Biochemist: The target is an Achromobacter protein, the cytotoxic translational repressor of a toxin-antitoxin stability system: MYVINWAKKAVRQLLKLPVSDQRRILGEVAKLEAFPAMHNIKALSQHQYGFRLRIGAYRVLFDVATAVRIIDVQEVKRRDDNTY

The starting binder is a nanobody: QVQLVESGGGLVQAGGSLRLSCAASGFTSSIAVVWWYRQAPGKEREWVAAIFLSGGVTWYADSVKGRFTISRDNAKNTVYLQMNSLKPEDTAVYYCNVLARVGPYDFPDYWGQGTQVTVSA

The predicted pose of the binder on its target:
């Protein structure tokens, strides 16, 4: 099981969202504890972050530290912000 | 049994200070986010301040930034809102809202009963 770590940037992005979206994103990100057994994950090539989790109109960008079993949640963005 | 109790409201003159508390009990798992909202008569609820308890990252509405400070007591399940330089437009019922993990992937929100803050000119 992976431990989920939230970067400060990602938390600031989360806190700007409506509470219902915060709740949905928190729940979906918690499922990354079972990484990589997920359907809505995509590995990213040629990107500063390793992976993307899609949640409705949002995406969560994260990195995986396999040796220590840590997932670093790096950003929470809307899909229409011209990134993956 | 989950309980949220707001306290610290009252009547204060403009320019004064109050400290609100949101005490949480009965949670069997971790609290993720605490919000303060307020609602004045005839107005919609508005967000005031928030804290993400892991790491202590905070957010403030522009209308209160620099005057209000949200903080936590690490030894208690208690979050505070320090309100300084109060203005009549800060008059409202203040609520705390808690997002807590109650199942592996379940983060429901909980609301307190509210505490009245009245700022006289």
């Amino acid at each position: 099981m992976y431990v989920i770590n939230w970067a400060k940037k990602a938390v600031r992005q989360l806190l700007k969202l409506p509470v219902s979206d915060q709740r949905r994103i928190l729940g979906e990100v918690a499922k990354l504890e079972a990484f990589p057994a997920m359907h809505n994950i995509k590995a990213l090539s040629q990107h500063q972050y390793g992976f993307r989790l899609r949640i409705g109109a949002y995406r969560v960008l994260f990195d995986v530290a396999t040796a220590v079993r840590i997932i670093d949640v790096q950003e929470v963005k809307r899909r229409d912000d011209n990134t993956y | 049994q989950v309980q949220l109790v707001e306290s610290g409201g009252g009547l204060v003159q403009a320019g004064g200070s109050l400290r609100l508390s949101c005490a949480a009990s009965g949670f069997t798992s971790s609290i993720a986010v605490v919000w303060w909202y307020r609602q004045a008569p005839g107005k919609e609820r508005e967000w005031v301040a928030a804290i993400f308890l892991s790491g202590g990252v905070t957010w403030y509405a522009d209308s209160v930034k620099g005057r209000f400070t949200i903080s936590r007591d690490n030894a208690k399940n208690t979050v505070y809102l320090q309100m300084n330089s109060l203005k009549p437009e800060d008059t409202a019922v203040y609520y705390c809202n808690v997002l807590a993990r109650v199942g592996p992937y379940d983060f429901p929100d909980y609301w307190g009963q509210g505490t009245q803050v009245t700022v006289s000119a």

Where do they meet?

Structural biologist: On a largely helical face of the target. The binder's CDR1 and CDR2 loops cover a mostly hydrophobic patch including target Trp6, Val11, Leu14, Leu15 and Val19, while CDR3 reaches along target Arg23, Leu26, Gly27 and Ala30 to Glu33. Numbering is sequential along each chain, not by an antibody scheme. All structures and binding effects here are computed rather than measured.

Biochemist: The first substitution is W35Y, in CDR1. Trp35 rests against target Leu15, Val19 and Gln22 and hydrogen-bonds to the glutamine. How does this design fare against the start?

Structural biologist: It is predicted to fare worse, with no reliable bound arrangement. In this setting, the smaller ring may cover too little of the patch.

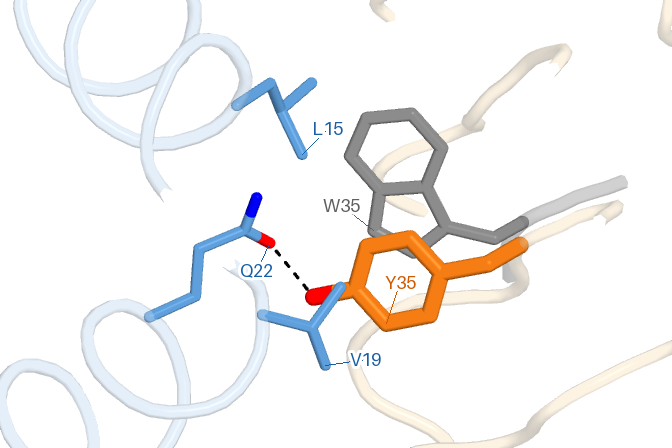
W35Y, with the old side chain gray, the new one orange, and target Leu15, Val19 and Gln22 blue. Dashes in these pictures mark polar contacts in a single prediction; the description keeps to bonds found in a majority of the models.

Biochemist: N97Y/D109Y changes CDR3, where Asn97 grazes target Val19 and Asp109 forms a salt bridge with target Arg23. Where does it land?

Structural biologist: Far below the start in the predictions, without a dependable pose. Two added rings may crowd the interface, but their effects can't be separated.

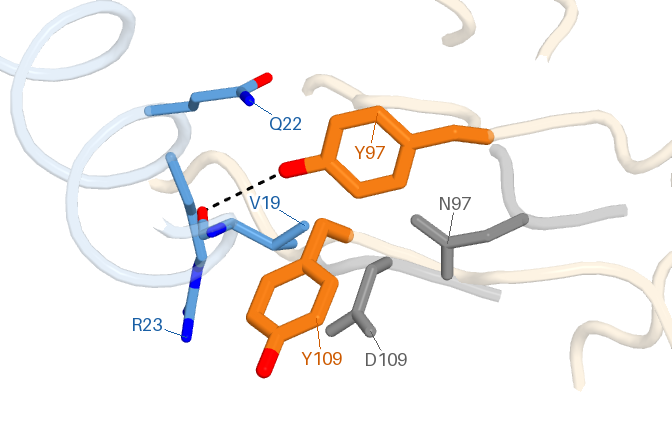
N97Y/D109Y beside target Val19, Gln22 and Arg23.

Biochemist: Arg101 in CDR3 makes a salt bridge with target Glu33. Does R101Q favor or disfavor binding?

Structural biologist: It strongly disfavors predicted binding, and the binder's placement becomes uncertain. Glutamine is polar but neutral, so losing the charge pair is a plausible cause.

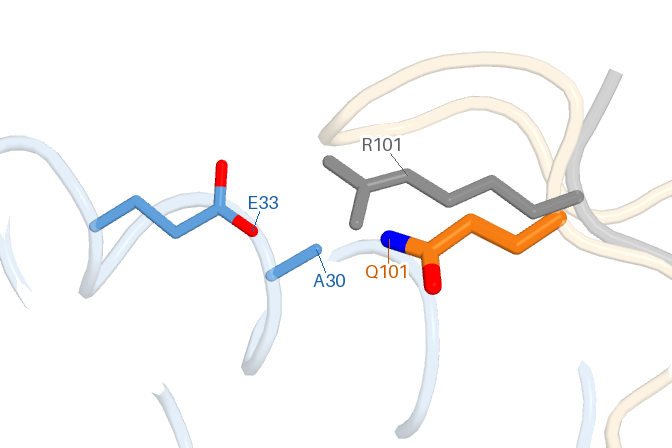
R101Q laid onto the earlier pose, near target Ala30 and Glu33.

Biochemist: R101K puts lysine opposite that same glutamate. Suppose I claim it binds better than the start. Do you agree?

Structural biologist: I disagree; it is expected to bind far worse, and no convincing complex emerges. Positive charge alone seems insufficient. Arginine's reach and its flat, hydrogen-bonding guanidinium group may both matter.

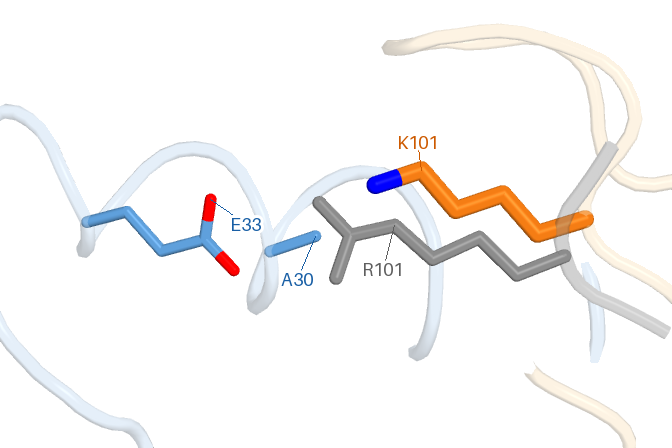
R101K overlaid on the earlier pose, near target Ala30 and Glu33.

Biochemist: W35L puts leucine where the indole meets target Leu15, Val19 and Gln22. Does it disrupt association?

Structural biologist: Yes, modelled association suffers badly, leaving no trustworthy contacts. Leucine is hydrophobic but offers neither a broad ring nor a side-chain hydrogen bond, which probably costs it here.

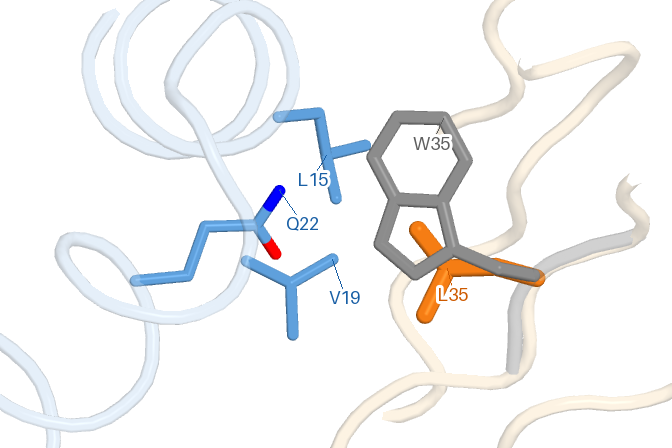
W35L laid onto the earlier pose, with target Leu15, Val19 and Gln22.

Biochemist: In CDR3, Tyr105 lies against target Ala30 and Lys31, and Phe107 against Leu26, Gly27 and Ala30. How does Y105Q/F107W fare?

Structural biologist: Far worse, by prediction, with its position unresolved. Glycine and alanine leave a shallow surface on a helix that suits a flat ring. Removing one ring or enlarging the other could spoil that fit.

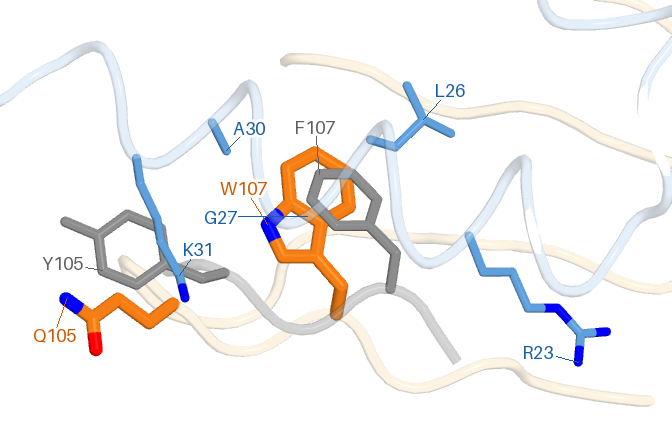
Y105Q/F107W with target Arg23, Leu26, Gly27, Ala30 and Lys31.

Biochemist: D109F changes only the aspartate paired with target Arg23. Where does it land?

Structural biologist: Far below the start in computed binding, again without a reliable pose. A bulky nonpolar ring may be unwelcome at this spot. The starting sequence is still our working design.

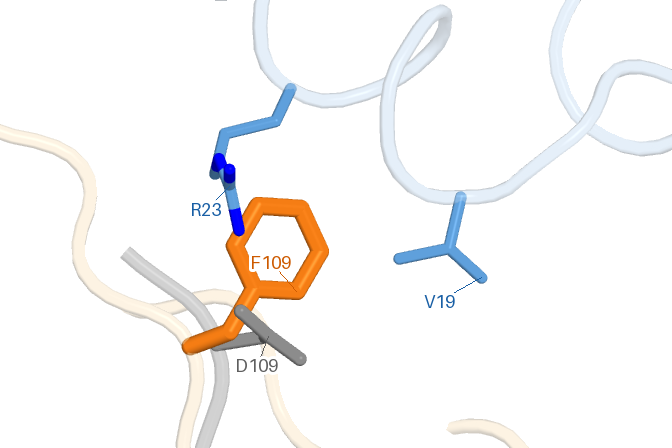
D109F overlaid on the earlier pose, near target Val19 and Arg23.

Biochemist: D109Q replaces that salt-bridging aspartate with glutamine. Does it favor or disfavor binding?

Structural biologist: It favors predicted binding and becomes the working design. Gln109 only brushes target Val19 and Arg23. The backbone of binder Phe107 gains a hydrogen bond to Arg23, while binder Val33 loses contact with target Leu15. A neutral, flexible, polar side chain may free the arginine to meet the loop's backbone, without the bulk of a ring.

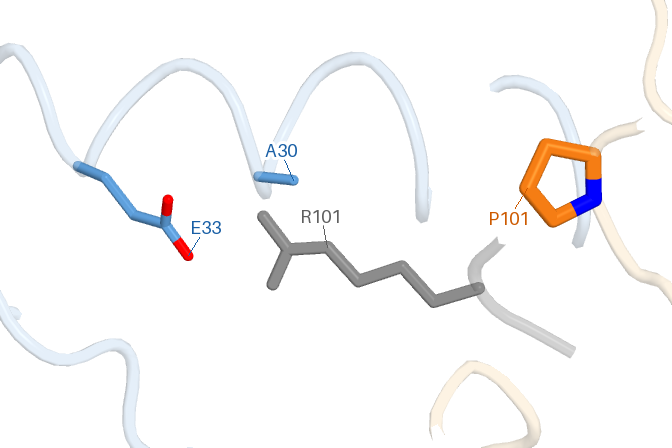
R101P laid onto the earlier pose, near target Ala30 and Glu33.

Biochemist: Which design does that last substitution, R101P, belong to?

Structural biologist: It comes just before D109Q and is made on the starting sequence, replacing the arginine paired with target Glu33. It is predicted to bind far worse than the start, with no credible pose. Proline removes the charge and restricts the backbone, and either could hurt. D109Q alone goes forward.

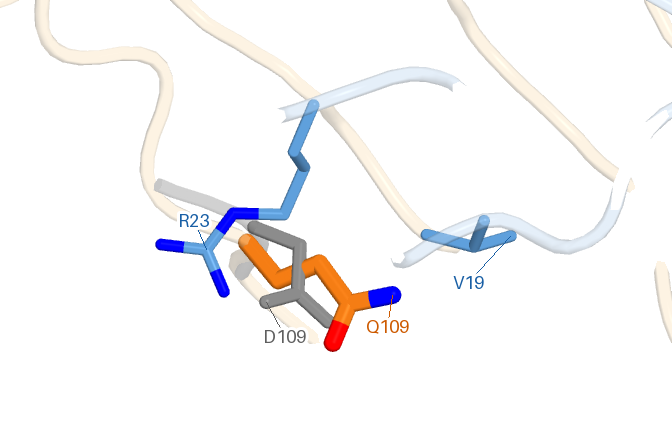
D109Q beside target Val19 and Arg23.

Biochemist: Now W35Y on top of D109Q, where Trp35 touches target Val19 and Gln22. Does it disrupt association?

Structural biologist: No, predicted association improves, and the substitution is kept. Tyr35 retains both contacts and hydrogen-bonds to Gln22, which tryptophan no longer does in this background. That may explain why the same substitution loses in the starting sequence and wins here.

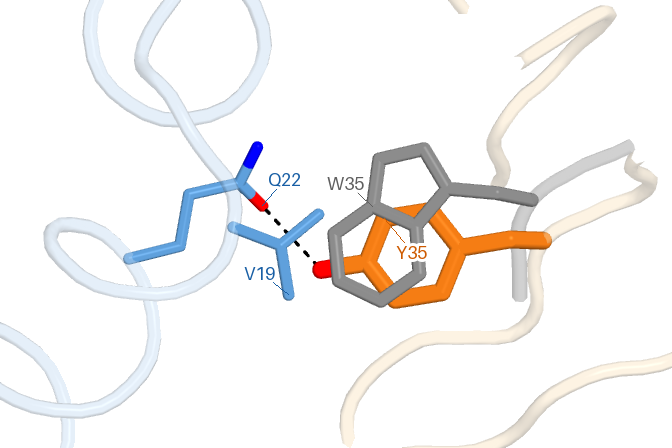
W35Y beside target Val19 and Gln22.

Biochemist: Trp59 in CDR2 contacts target Leu15 and Lys16, and Leu99 in CDR3 contacts target Arg23. How does W59N/L99M fare?

Structural biologist: Better in the predictions, so both join the working design. Asn59 stays against Leu15 and hydrogen-bonds to its backbone. Met99 reaches target Leu26 as well as Arg23, and binder Phe107 gains contact with target Ala30. The new polar bond or methionine's flexible reach could be responsible; neither is tested alone.

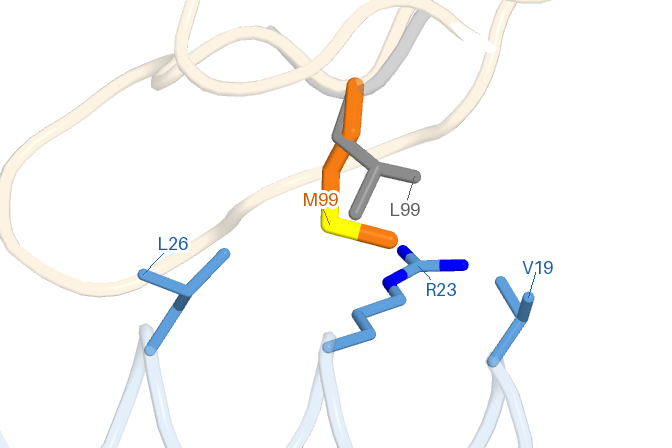
L99M with target Val19, Arg23 and Leu26.

Biochemist: Thr58 in CDR2 skims target Leu15. Binder Phe107 covers target Leu26, Gly27 and Ala30, with its backbone bonded to Arg23. Where does T58S/F107P land?

Structural biologist: Far below the working design, as computed, with no dependable placement. I suspect proline, which removes the aromatic ring and constrains the loop, though this pair alone can't establish that.

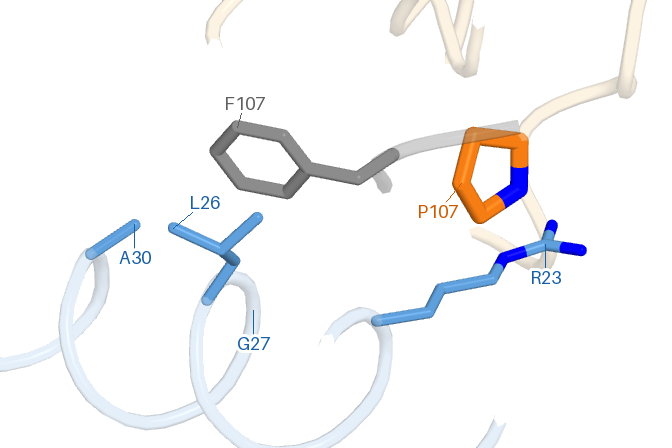
F107P laid onto the earlier pose, with target Arg23, Leu26, Gly27 and Ala30.

Biochemist: Q109D returns aspartate where glutamine lightly touches target Val19 and Arg23. Does it favor or disfavor binding?

Structural biologist: It strongly disfavors modelled binding, although the salt bridge to Arg23 returns. Binder Val57 trades target Lys8 for Leu15, binder Phe52 loses target Leu26, and binder Tyr105 loses target Ala30. A charge pair made from this position may pull the rest of the interface out of its best fit.

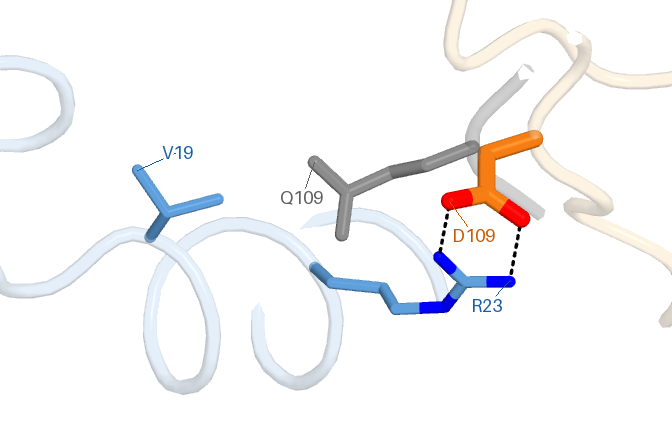
Q109D beside target Val19 and Arg23.

Biochemist: Next door in CDR3, Pro108 has only a glancing contact with target Arg23. I claim P108D binds better than the working design. Agree or disagree?

Structural biologist: Agree, it is predicted to bind better, and it is carried forward. Asp108 forms a salt bridge with Arg23, though binder Met99 loses target Leu26 and binder Phe107 loses target Ala30. Position 108 seems to offer the arginine an acid with better geometry than position 109 does.

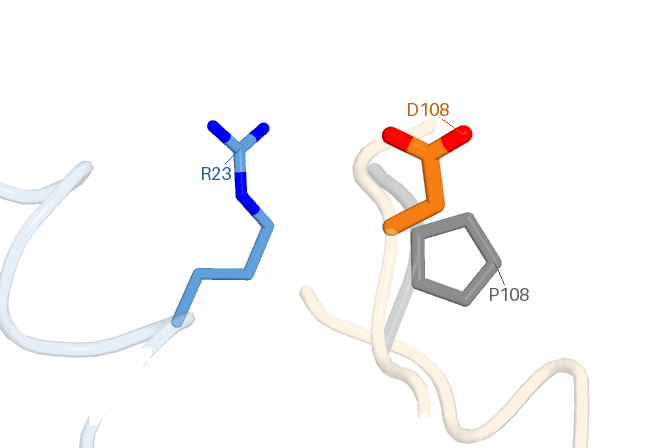
P108D beside target Arg23.

Biochemist: Binder Tyr35 touches target Val19 and bonds to Gln22, while binder Phe107 lies on target Leu26 and Gly27. Does Y35R/F107L disrupt association?

Structural biologist: Yes, severely, according to the prediction. Arg35 keeps the Val19 contact and the hydrogen bond but no longer nestles against Gln22. Leu107 keeps Leu26 and makes a backbone hydrogen bond to target Arg23, but leaves Gly27. Binder Asp108 also loses its salt bridge. Hydrogen bonds apparently don't make up for these losses, though either substitution could be to blame.

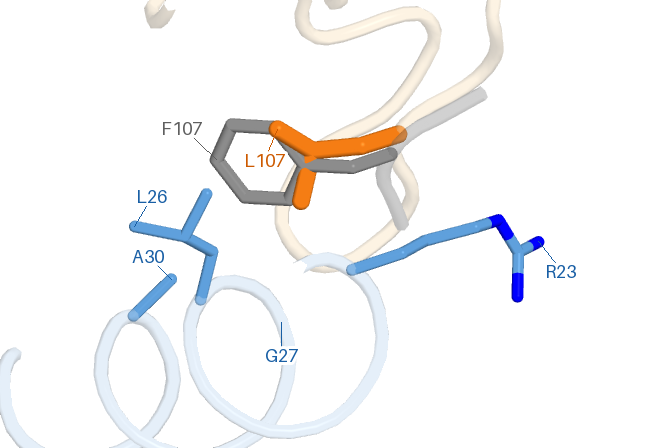
F107L with target Arg23, Leu26, Gly27 and Ala30.

Biochemist: Y35W puts tryptophan back where tyrosine meets target Val19 and Gln22. How does it fare?

Structural biologist: Far worse in computed binding. Trp35 touches target Leu15 and Gln22 but lacks the Val19 contact and the hydrogen bond. Tyrosine's hydroxyl seems better placed in this version of the interface.

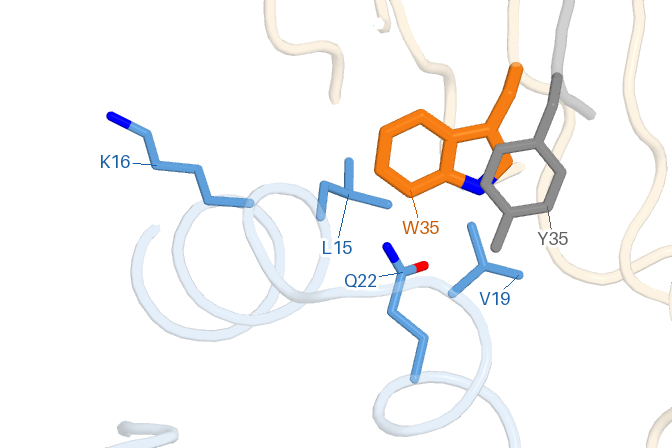
Y35W with target Leu15, Lys16, Val19 and Gln22.

Biochemist: Phe52 in CDR2 sits against target Trp6, Val11 and Leu14, and binder Phe107 against target Leu26 and Gly27. Where does F52I/F107L land?

Structural biologist: It is predicted far below the working design. Ile52 keeps only Val11 and Leu107 only Leu26. Binder Met99 regains Leu26, but the Asp108 salt bridge disappears, as in the other design containing F107L. The smaller aliphatic side chains probably can't span these surfaces, although their separate costs are unknown.

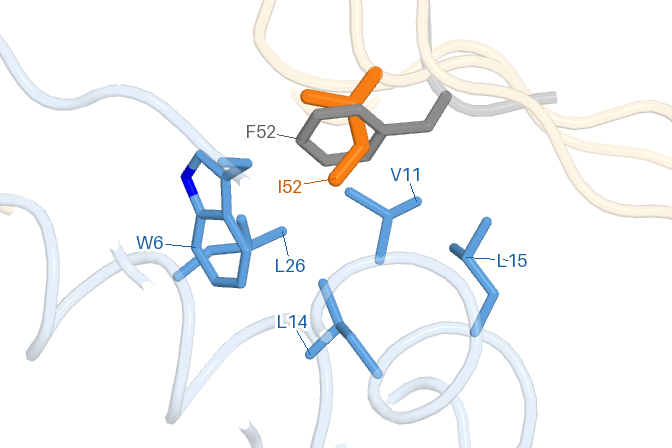
F52I with target Trp6, Val11, Leu14, Leu15 and Leu26.

Biochemist: And T58S alone, at the threonine skimming target Leu15? Does it favor or disfavor binding?

Structural biologist: Neither; predicted binding is about equal, so Thr58 stays. Serine makes the same marginal contact, suggesting that threonine's methyl group matters little. That points toward proline as the trouble in T58S/F107P, although the background differs.

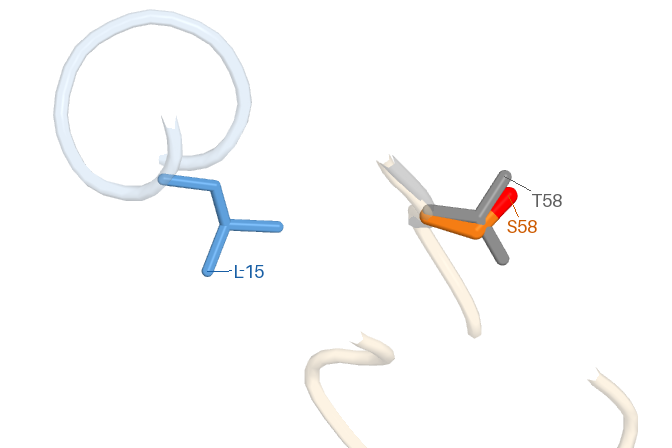
T58S beside target Leu15.

Biochemist: Which design is best overall?

Structural biologist: W35Y/W59N/L99M/P108D/D109Q, which has a confidently modelled interface and is predicted to bind far better than the start: QVQLVESGGGLVQAGGSLRLSCAASGFTSSIAVVYWYRQAPGKEREWVAAIFLSGGVTNYADSVKGRFTISRDNAKNTVYLQMNSLKPEDTAVYYCNVMARVGPYDFDQYWGQGTQVTVSA

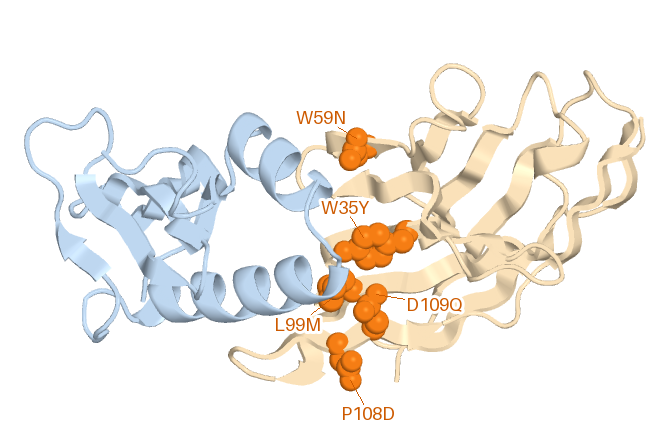
The final complex, with the target pale blue, the binder pale orange and side chains that differ from the start as orange spheres.

Biochemist: So what does this target want from a binder?

Structural biologist: The predictions favor aromatic coverage with precisely placed polar partners. Binder Phe52 covers target Trp6, Val11 and Leu14, with binder Val57 alongside, and binder Tyr105 and Phe107 cover the helix from target Leu26 to Lys31. The evidence for those rings comes from paired substitutions. Once Gln109 is present, tyrosine is preferred at binder position 35, where it bonds to target Gln22. Binder Asn59 and Met99 are favored together, meeting target Leu15 and Arg23 respectively.

For charge, they favor arginine at binder position 101 facing target Glu33, and aspartate at 108 facing target Arg23, with neutral glutamine at 109. They argue against replacing Arg101, even with lysine, trading interface aromatics for aliphatic side chains, or putting an aromatic ring or aspartate at 109, even though that aspartate can form a salt bridge.